Target, a DUF7716 domain-containing protein from Clostridium: MLTKNKEYKFYQIINELRNIYLQDGSKKLYQDNNWCVYSQLDNVELKSNCYIDEYPEIDDTSFEEKSPSFIEERELQLIFRDELLQDVIVSTLSRKENASNEELLESIHYYDDNDTFLEL

Starting binder, a nanobody numbered sequentially along its chain: QVQLQESGGGLVQAGGSLRLSCAASGSRIRHHSAGWYRQAPGKQRELVAAISFIGITNYANSVKGRFTISRDNAANTVYLQMNSLKPEDTAVYYCNVKRVGGLPGGNDYWGQGTQVTVSS

This is the structural model for those sequences.
Amino acid sequence: MLTKNKEYKFYQIINELRNIYLQDGSKKLYQDNNWCVYSQLDNVELKSNCYIDEYPEIDDTSFEEKSPSFIEERELQLIFRDELLQDVIVSTLSRKENASNEELLESIHYYDDNDTFLEL
Amino acid sequence: QVQLQESGGGLVQAGGSLRLSCAASGSRIRHHSAGWYRQAPGKQRELVAAISFIGITNYANSVKGRFTISRDNAANTVYLQMNSLKPEDTAVYYCNVKRVGGLPGGNDYWGQGTQVTVSS
Repeated sequence: MLTKNKEYKFYQIINELRNIYLQDGSKKLYQDNNWCVYSQLDNVELKSNCYIDEYPEIDDTSFEEKSPSFIEERELQLIFRDELLQDVIVSTLSRKENASNEELLESIHYYDDNDTFLEL
Repeated sequence: QVQLQESGGGLVQAGGSLRLSCAASGSRIRHHSAGWYRQAPGKQRELVAAISFIGITNYANSVKGRFTISRDNAANTVYLQMNSLKPEDTAVYYCNVKRVGGLPGGNDYWGQGTQVTVSS
């Protein structure tokens, strides 16, 4: 289970999502929601340091977005929403159950860049 | 770095419609909030419509029910559909995107603007 205030290597996040999907299916994967991946750099790799935290709050009047305090204190950027990663995990592993972390990373970047799924 | 190019402005008679487009390049705007602002001669720039990175929208009271902001992440583009145009809508319209998180002041990108002129 992904938790706040903990530093992850990105591959650890991928592994958690893979394991949930393979053990419990897509319905269970999507039930663990309302989180984003944050990092210092936009172009994350498998060993990049990442954090999990809640969605930014949105002010109804100014429409300004405020990241969680832990994220703001560290000047981290929102890199991925939960749904983007969950969708790529489901799409990729439904076609290639034994996809490597490198293949999943490639698929994540491809989706982020092209808004379509990479065919392995 | 995000670069923005507005298009779709022009001359239209009162009661008419225009659709503004804001094409982004340099980075994907999936992780950005976006807005349309306008500035008439001799007046301050004002927010017209905004859309969050998760699709929540907000509108200035003067345009509610007439204007619709939307985004297409696959096309890396933000739109403003303007219906029932009035002469007081005449202004230069600017697109803005803001990265969620990161360093203050380094997250805010503007287009050069497109003229909308509504004749009576």

All structures here, and all judgments of whether a swap helps or harms binding, are computed rather than measured.

## Variant 1

What is the expected effect of N58K/L103V on the starting nanobody's binding?

Prediction: Enhanced binding. In CDR2, N58 rests against target F63. Lysine keeps that contact and adds hydrogen bonds to the backbone of target D60 and T61, plausibly thanks to its longer reach. In CDR3, shortening L103 to valine loosens its contact with target E75. Neither swap can take sole credit, and both carry forward.

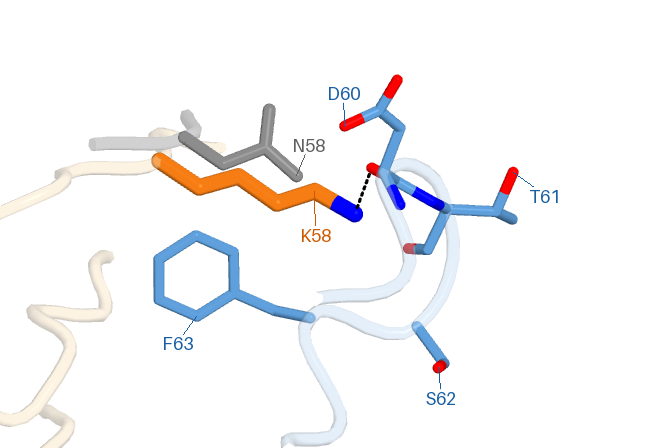
N58K near target D60, T61, S62 and F63, with the old side chain gray, the new one orange and target residues blue. Only one of the repeated predictions is pictured each time, with dashes for its possible hydrogen bonds; the text follows the consensus of the predictions, so the two can differ.

## Variant 2

Weaker or stronger: the best design so far with F53V/G102Y?

Prediction: Neither. In CDR2, valine retains F53's contacts with target E65 but loses those with target P56 and L78. In CDR3, Y102 leans on target E75, replacing glycine's backbone hydrogen bond with target L76. Gains and losses may cancel, and neither swap is kept.

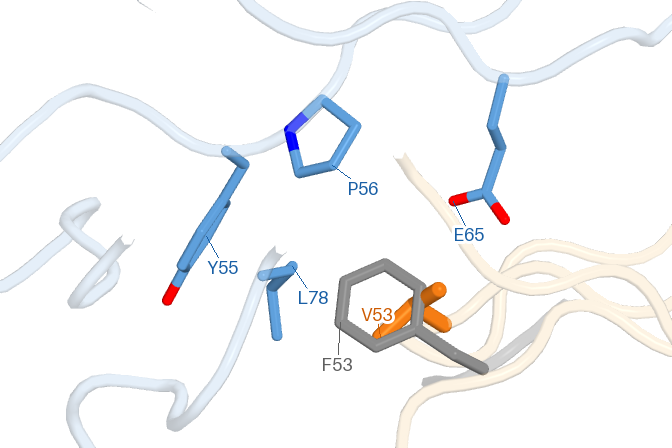
F53V near target Y55, P56, E65 and L78.

## Variant 3

Is K98H/R99P a gain or a loss for binding?

Prediction: Seemingly a gain. In CDR3, K98 has no steady partner, whereas histidine touches and hydrogen-bonds to target E65. Proline gives up R99's salt bridge with target D42 and its hydrogen bonds to target Q77 and L78, only resting against Q77. Proline restricts the backbone, so a better loop shape may outweigh the lost bonds. Both swaps join the best design so far.

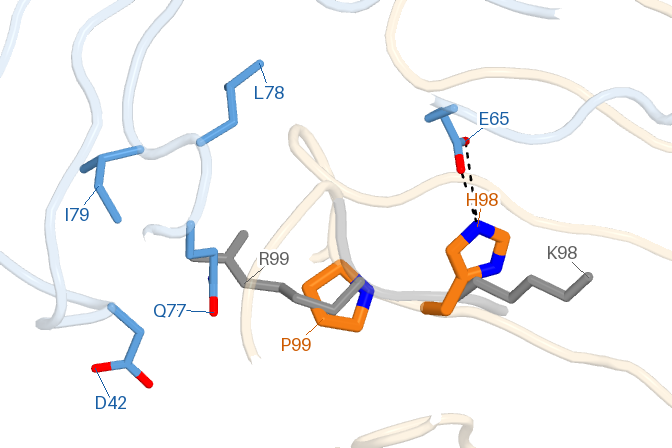
K98H/R99P near target D42, E65, Q77 and L78.

## Variant 4

Does F53I/H98Y improve on the binding of the best design so far?

Prediction: No, binding declines sharply, and no reliable complex emerges. The binder's F53 had been nestling among target Y55, P56, I58, E65, L78 and R81, while H98 bonded to target E65. Isoleucine may cover less of this patch and tyrosine may crowd it, but the two effects cannot be separated. The pair is dropped.

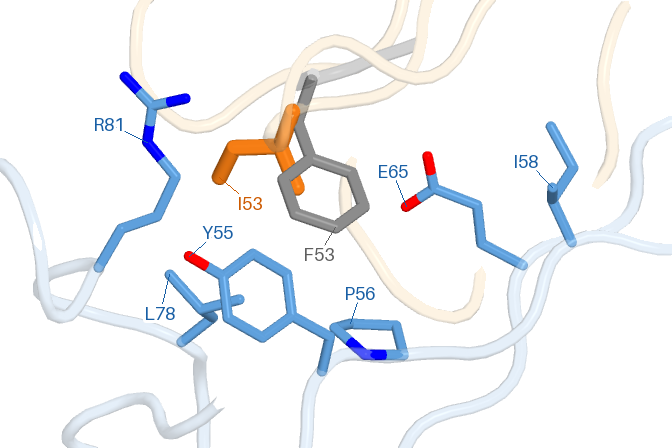
F53I near target Y55, P56, I58, E65, L78 and R81.

## Variant 5

Consider I56K/V100A. Does it raise, lower or preserve binding?

Prediction: Raises it. In CDR2, lysine keeps I56's contact with target F63 and adds a salt bridge to target D60. In CDR3, alanine still touches target L78 but loses valine's backbone bond to it and its contacts with target P56 and E65. The binder's G101 gains a backbone hydrogen bond to target E65 as H98 loses its bond there, suggesting that the loop resettles. Both swaps carry forward.

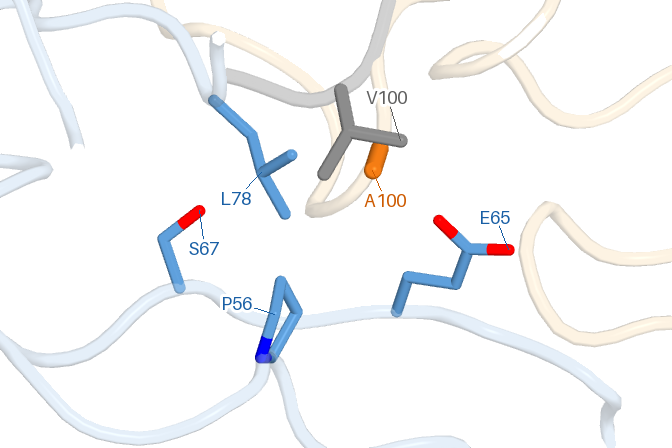
V100A near target P56, E65, S67 and L78.

## Variant 6

Does R30K/G101A favor or disfavor binding?

Prediction: It strongly disfavors binding, leaving no dependable pose. In CDR1, R30 had formed salt bridges with target D112 and D115, hydrogen-bonded to the backbone of target Y111 and D112, and lain against target L84. Lysine keeps the charge but offers fewer hydrogen bonds. In CDR3, G101 had bonded through its backbone to target E65 and S67, where even a methyl group might intrude. Either swap could be responsible, and neither is kept.

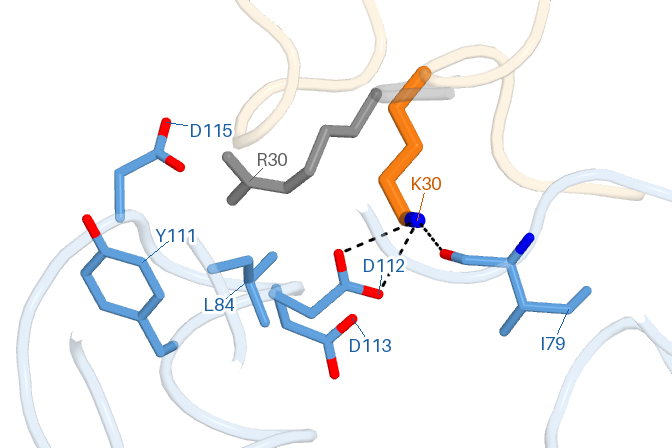
R30K near target L84, Y111, D112 and D115.

## Variant 7

What effect should A50G have on binding?

Prediction: Essentially none. Without its methyl group, this CDR2 position only grazes target F63, and the binder's S52 also loses contact with that ring. These small contacts appear dispensable. The best design so far retains A50.

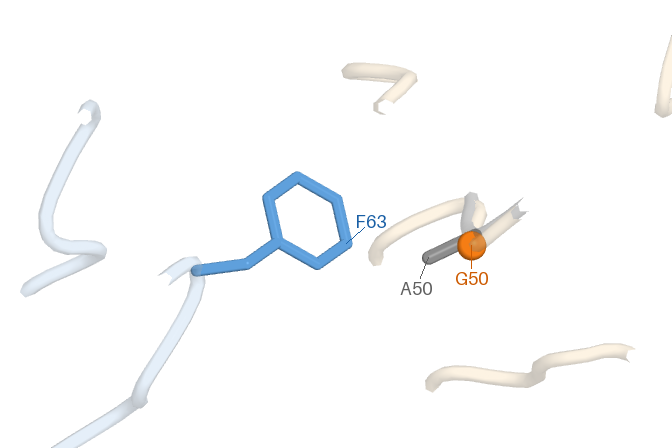
A50G near target F63.

## Variant 8

Is the binder weaker or stronger with V103K?

Prediction: Neither. In CDR3, valine only brushes target L76, while lysine forms a salt bridge with target E64. The cost of drawing charged groups away from water may offset their attraction. V103 stays.

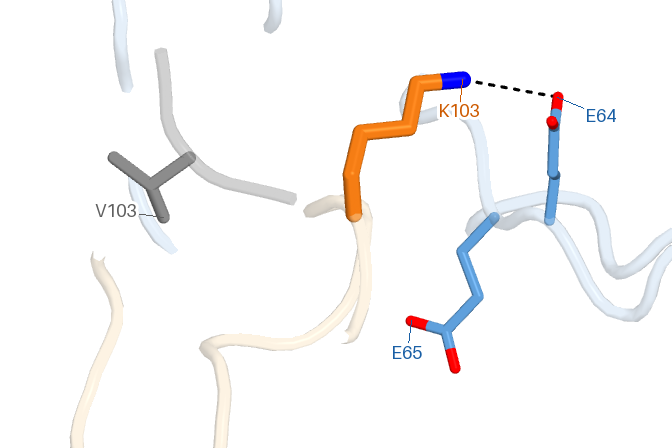
V103K near target E64 and E65, with the old binder laid onto the new pose.

## Variant 9

Would H98K count as a gain or a loss?

Prediction: Seemingly a loss. H98 now has only a glancing contact with target E65, and restoring lysine creates a salt bridge with target E64. Over in CDR1, however, R28 and R30 lose hydrogen bonds to the backbone of target D113 and Y111, respectively. The new pairing may shift the binder at their expense. H98 stays.

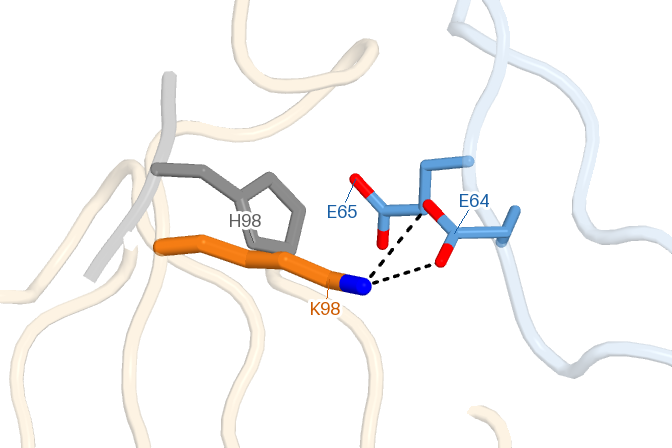
H98K near target E64 and E65.

## Variant 10

Compared with the best design so far, does I51V/I54V bind better?

Prediction: No, binding is on a par. In CDR2, position 51 hardly meets target F63 with either side chain. V54 keeps isoleucine's contact with target Y55 but loses target I58 and R81, so a smaller hydrophobic group seems sufficient here. Neither swap is adopted.

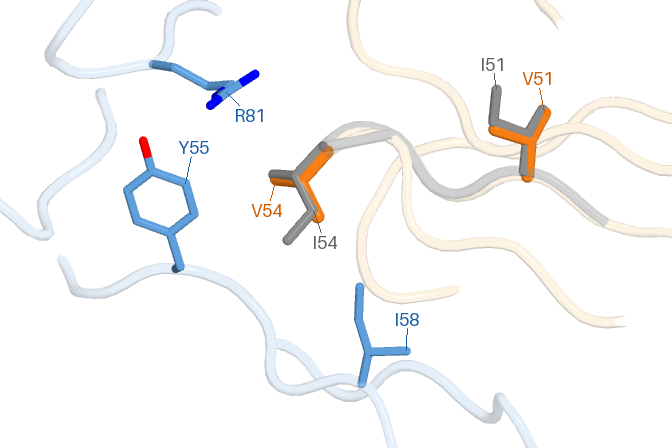
I51V/I54V near target Y55, I58 and R81.

## Variant 11

Consider R30H/A50V. Is binding raised, lowered or preserved?

Prediction: Lowered. Histidine, shorter and mostly uncharged, still hydrogen-bonds to target D112 but loses both of R30's salt bridges and its contacts with target L84 and Y111. The binder's R28 picks up target D115, apparently without making up the difference. Position 50 also trades target F63 for target I58, so the blame may be shared. Both swaps are discarded.

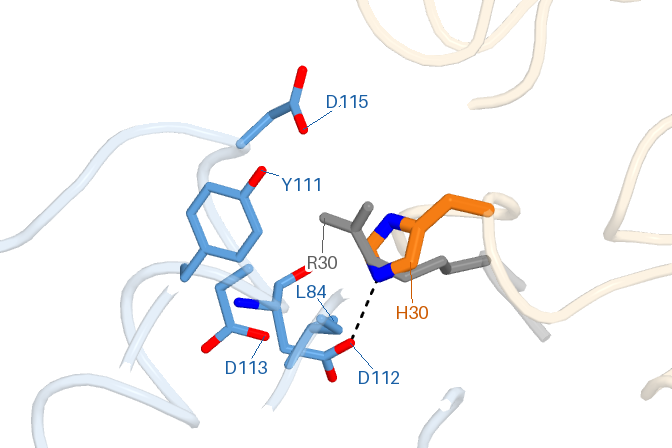
R30H near target L84, Y111, D112 and D115.

## Variant 12

Is P99R favorable or unfavorable for binding?

Prediction: It is strongly unfavorable. P99 scarcely touches target E65, while arginine regains the salt bridge with target D42 and a hydrogen bond to target Q77. Yet three binder contacts disappear: F53 with target I58, A100 with target L78, and G101 with target E65. This lone swap supports the idea that proline helps by positioning its neighbors. P99 stays.

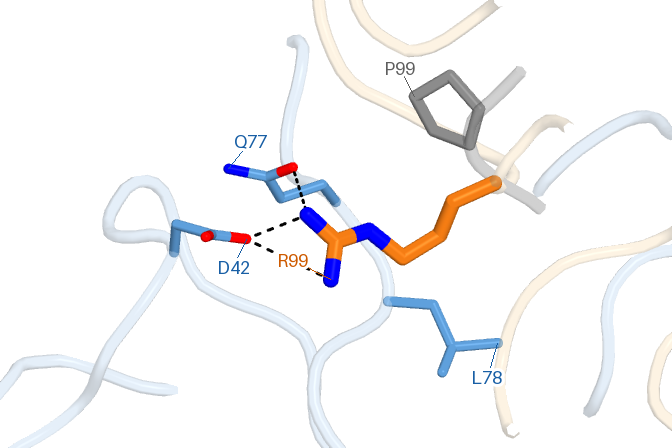
P99R near target D42, Q77 and L78.

## Variant 13

How is F53I/G101T expected to affect binding?

Prediction: Binding is greatly diminished, with no convincing complex. Isoleucine replaces the ring that spans target Y55, P56, I58, E65 and L78. Threonine adds a branched side chain where G101's backbone meets target E65 and S67. Both positions have figured in earlier failed pairs, so the cause remains unresolved. The pair is set aside.

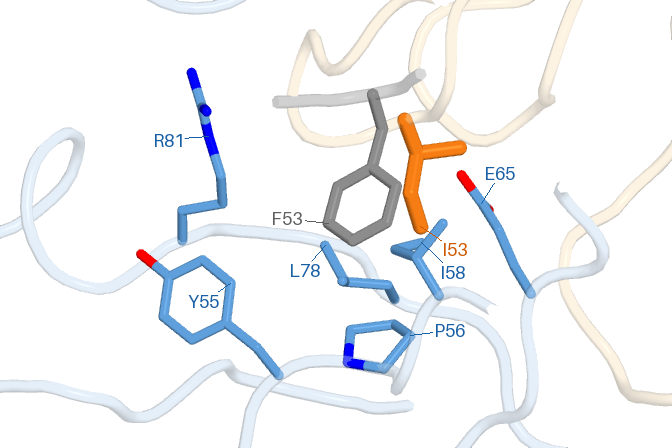
F53I near target Y55, P56, I58, E65 and L78.

## Variant 14

Weaker or stronger: the binder with A100V/V103L?

Prediction: Weaker. These reversions restore CDR3 contacts: V100 touches target P56 and E65 and bonds to the backbone of target L78, while L103 rests on target E75. The binder's H98, P99 and G102 regain contacts too, but G101 loses its bond to target E65. The loop seems to return to an earlier, less favorable arrangement despite touching more. A100 and V103 remain.

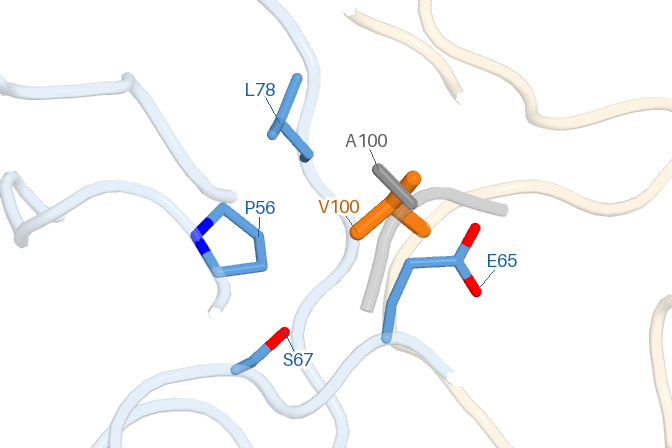
A100V near target P56, E65, S67 and L78.

## Variant 15

Is R30S/G101L a gain or a loss for binding?

Prediction: Seemingly a large loss, and the binder finds no reliable placement. Serine lacks the length and charge behind R30's salt bridges to target D112 and D115. Leucine adds bulk where G101's backbone approaches target E65 and S67. Either could be damaging, and neither is kept.

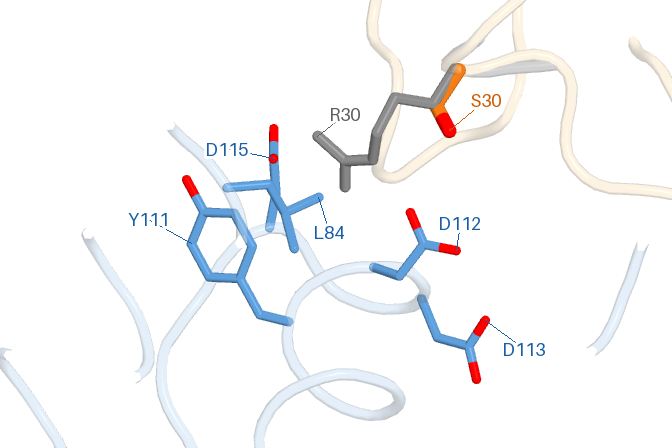
R30S near target L84, Y111, D112 and D115, with the variant laid onto the earlier design's pose.

## Variant 16

Does F53L/I54A improve binding over the best design so far?

Prediction: No, binding falls steeply, and the pose is uncertain. Together, the binder's F53 and I54 had covered target Y55, P56, I58, E65, L78 and R81. Each position has tolerated valine in a separate variant, but shrinking both at once may remove too much hydrophobic surface. Both original residues stay.

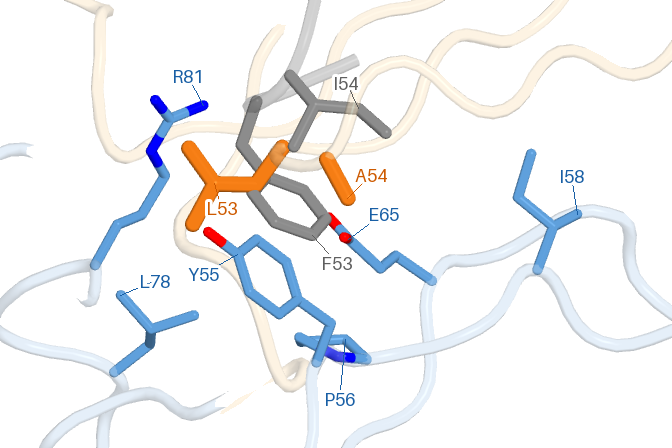
F53L/I54A near target Y55, P56, I58, L78 and R81.

## Variant 17

Consider G55D. Does it raise, lower or preserve binding?

Prediction: Raises it. Neither glycine nor aspartate at this CDR2 position makes steady contact with the target, so contacts do not explain the gain. Aspartate might stabilize the loop's turn, though that is conjecture. D55 joins the best design so far.

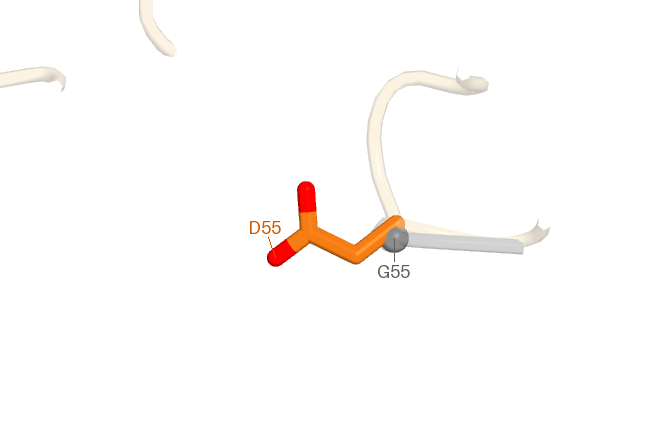
G55D, with no target residue close enough to be drawn.

## Variant 18

Does I54N/V103L favor or disfavor binding?

Prediction: It disfavors binding. Polar asparagine loses I54's contact with target Y55 and only skims target I58 and R81. Position 103 goes from grazing target E65 to having no steady partner. Lost hydrophobic contact is a plausible cause, but V103L also appears in another weaker variant and may contribute. Neither swap is kept.

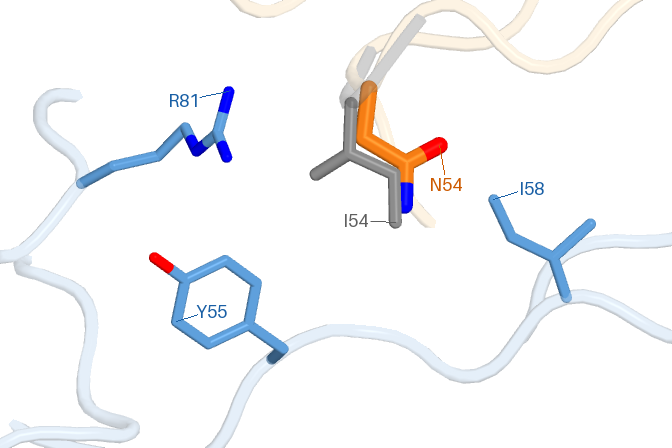
I54N near target Y55, I58 and R81.

## Variant 19

What is the expected effect of R28M/R30Y?

Prediction: Greatly diminished binding, with no trustworthy pose. In CDR1, R28 had formed a salt bridge with target D113, and R30 with target D112 and D115. Two uncharged replacements probably leave this acidic patch without suitable partners. Both arginines stay.

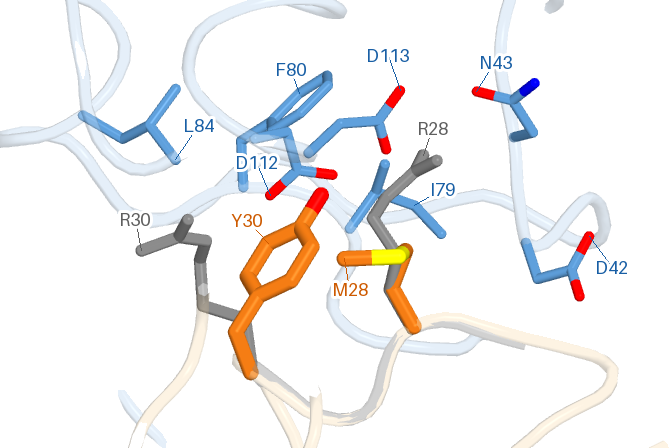
R28M/R30Y near target L84, D112 and D113, with the variant laid onto the earlier design's pose.

## What this target wants

The overall best is variant 17, carrying G55D/I56K/N58K/K98H/R99P/V100A/L103V. It is predicted to bind far better than the starting nanobody, with a confidently modelled interface.

Final sequence: QVQLQESGGGLVQAGGSLRLSCAASGSRIRHHSAGWYRQAPGKQRELVAAISFIDKTKYANSVKGRFTISRDNAANTVYLQMNSLKPEDTAVYYCNVHPAGGVPGGNDYWGQGTQVTVSS

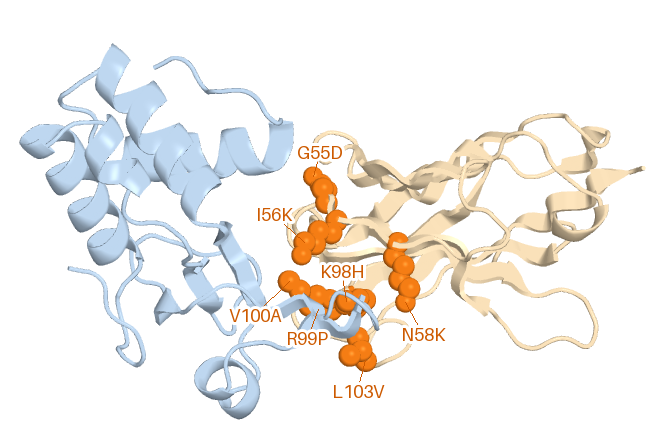
The final complex, with the target pale blue, the binder pale orange and side chains that differ from the start as orange spheres.

In CDR1, the predictions favor arginines at 28 and 30, facing target D113 and target D112 and D115, respectively. Every variant replacing R30 fares worse, though each includes a second swap. The binder's H31, never varied, lies against target L78, I79 and F80.

In CDR2, they favor hydrophobic side chains at 53 and 54 over the patch around target Y55, P56, I58 and L78. Lysines at binder positions 56 and 58 rest on target F63, with K58 also bonding to the backbone of target T61. The binder's D55 helps without a direct contact.

In CDR3, they favor H98 and P99, seemingly for loop placement, followed by a small A100 against target L78 and G101 with its backbone bonded to target E65. Every variant enlarging G101 fails, again always alongside another swap.

The predictions argue against removing CDR1's positive charge, shrinking 53 and 54 together, and chasing salt bridges from CDR3: a new one brings nothing at 103 and accompanies weaker modelled binding at 98 and 99.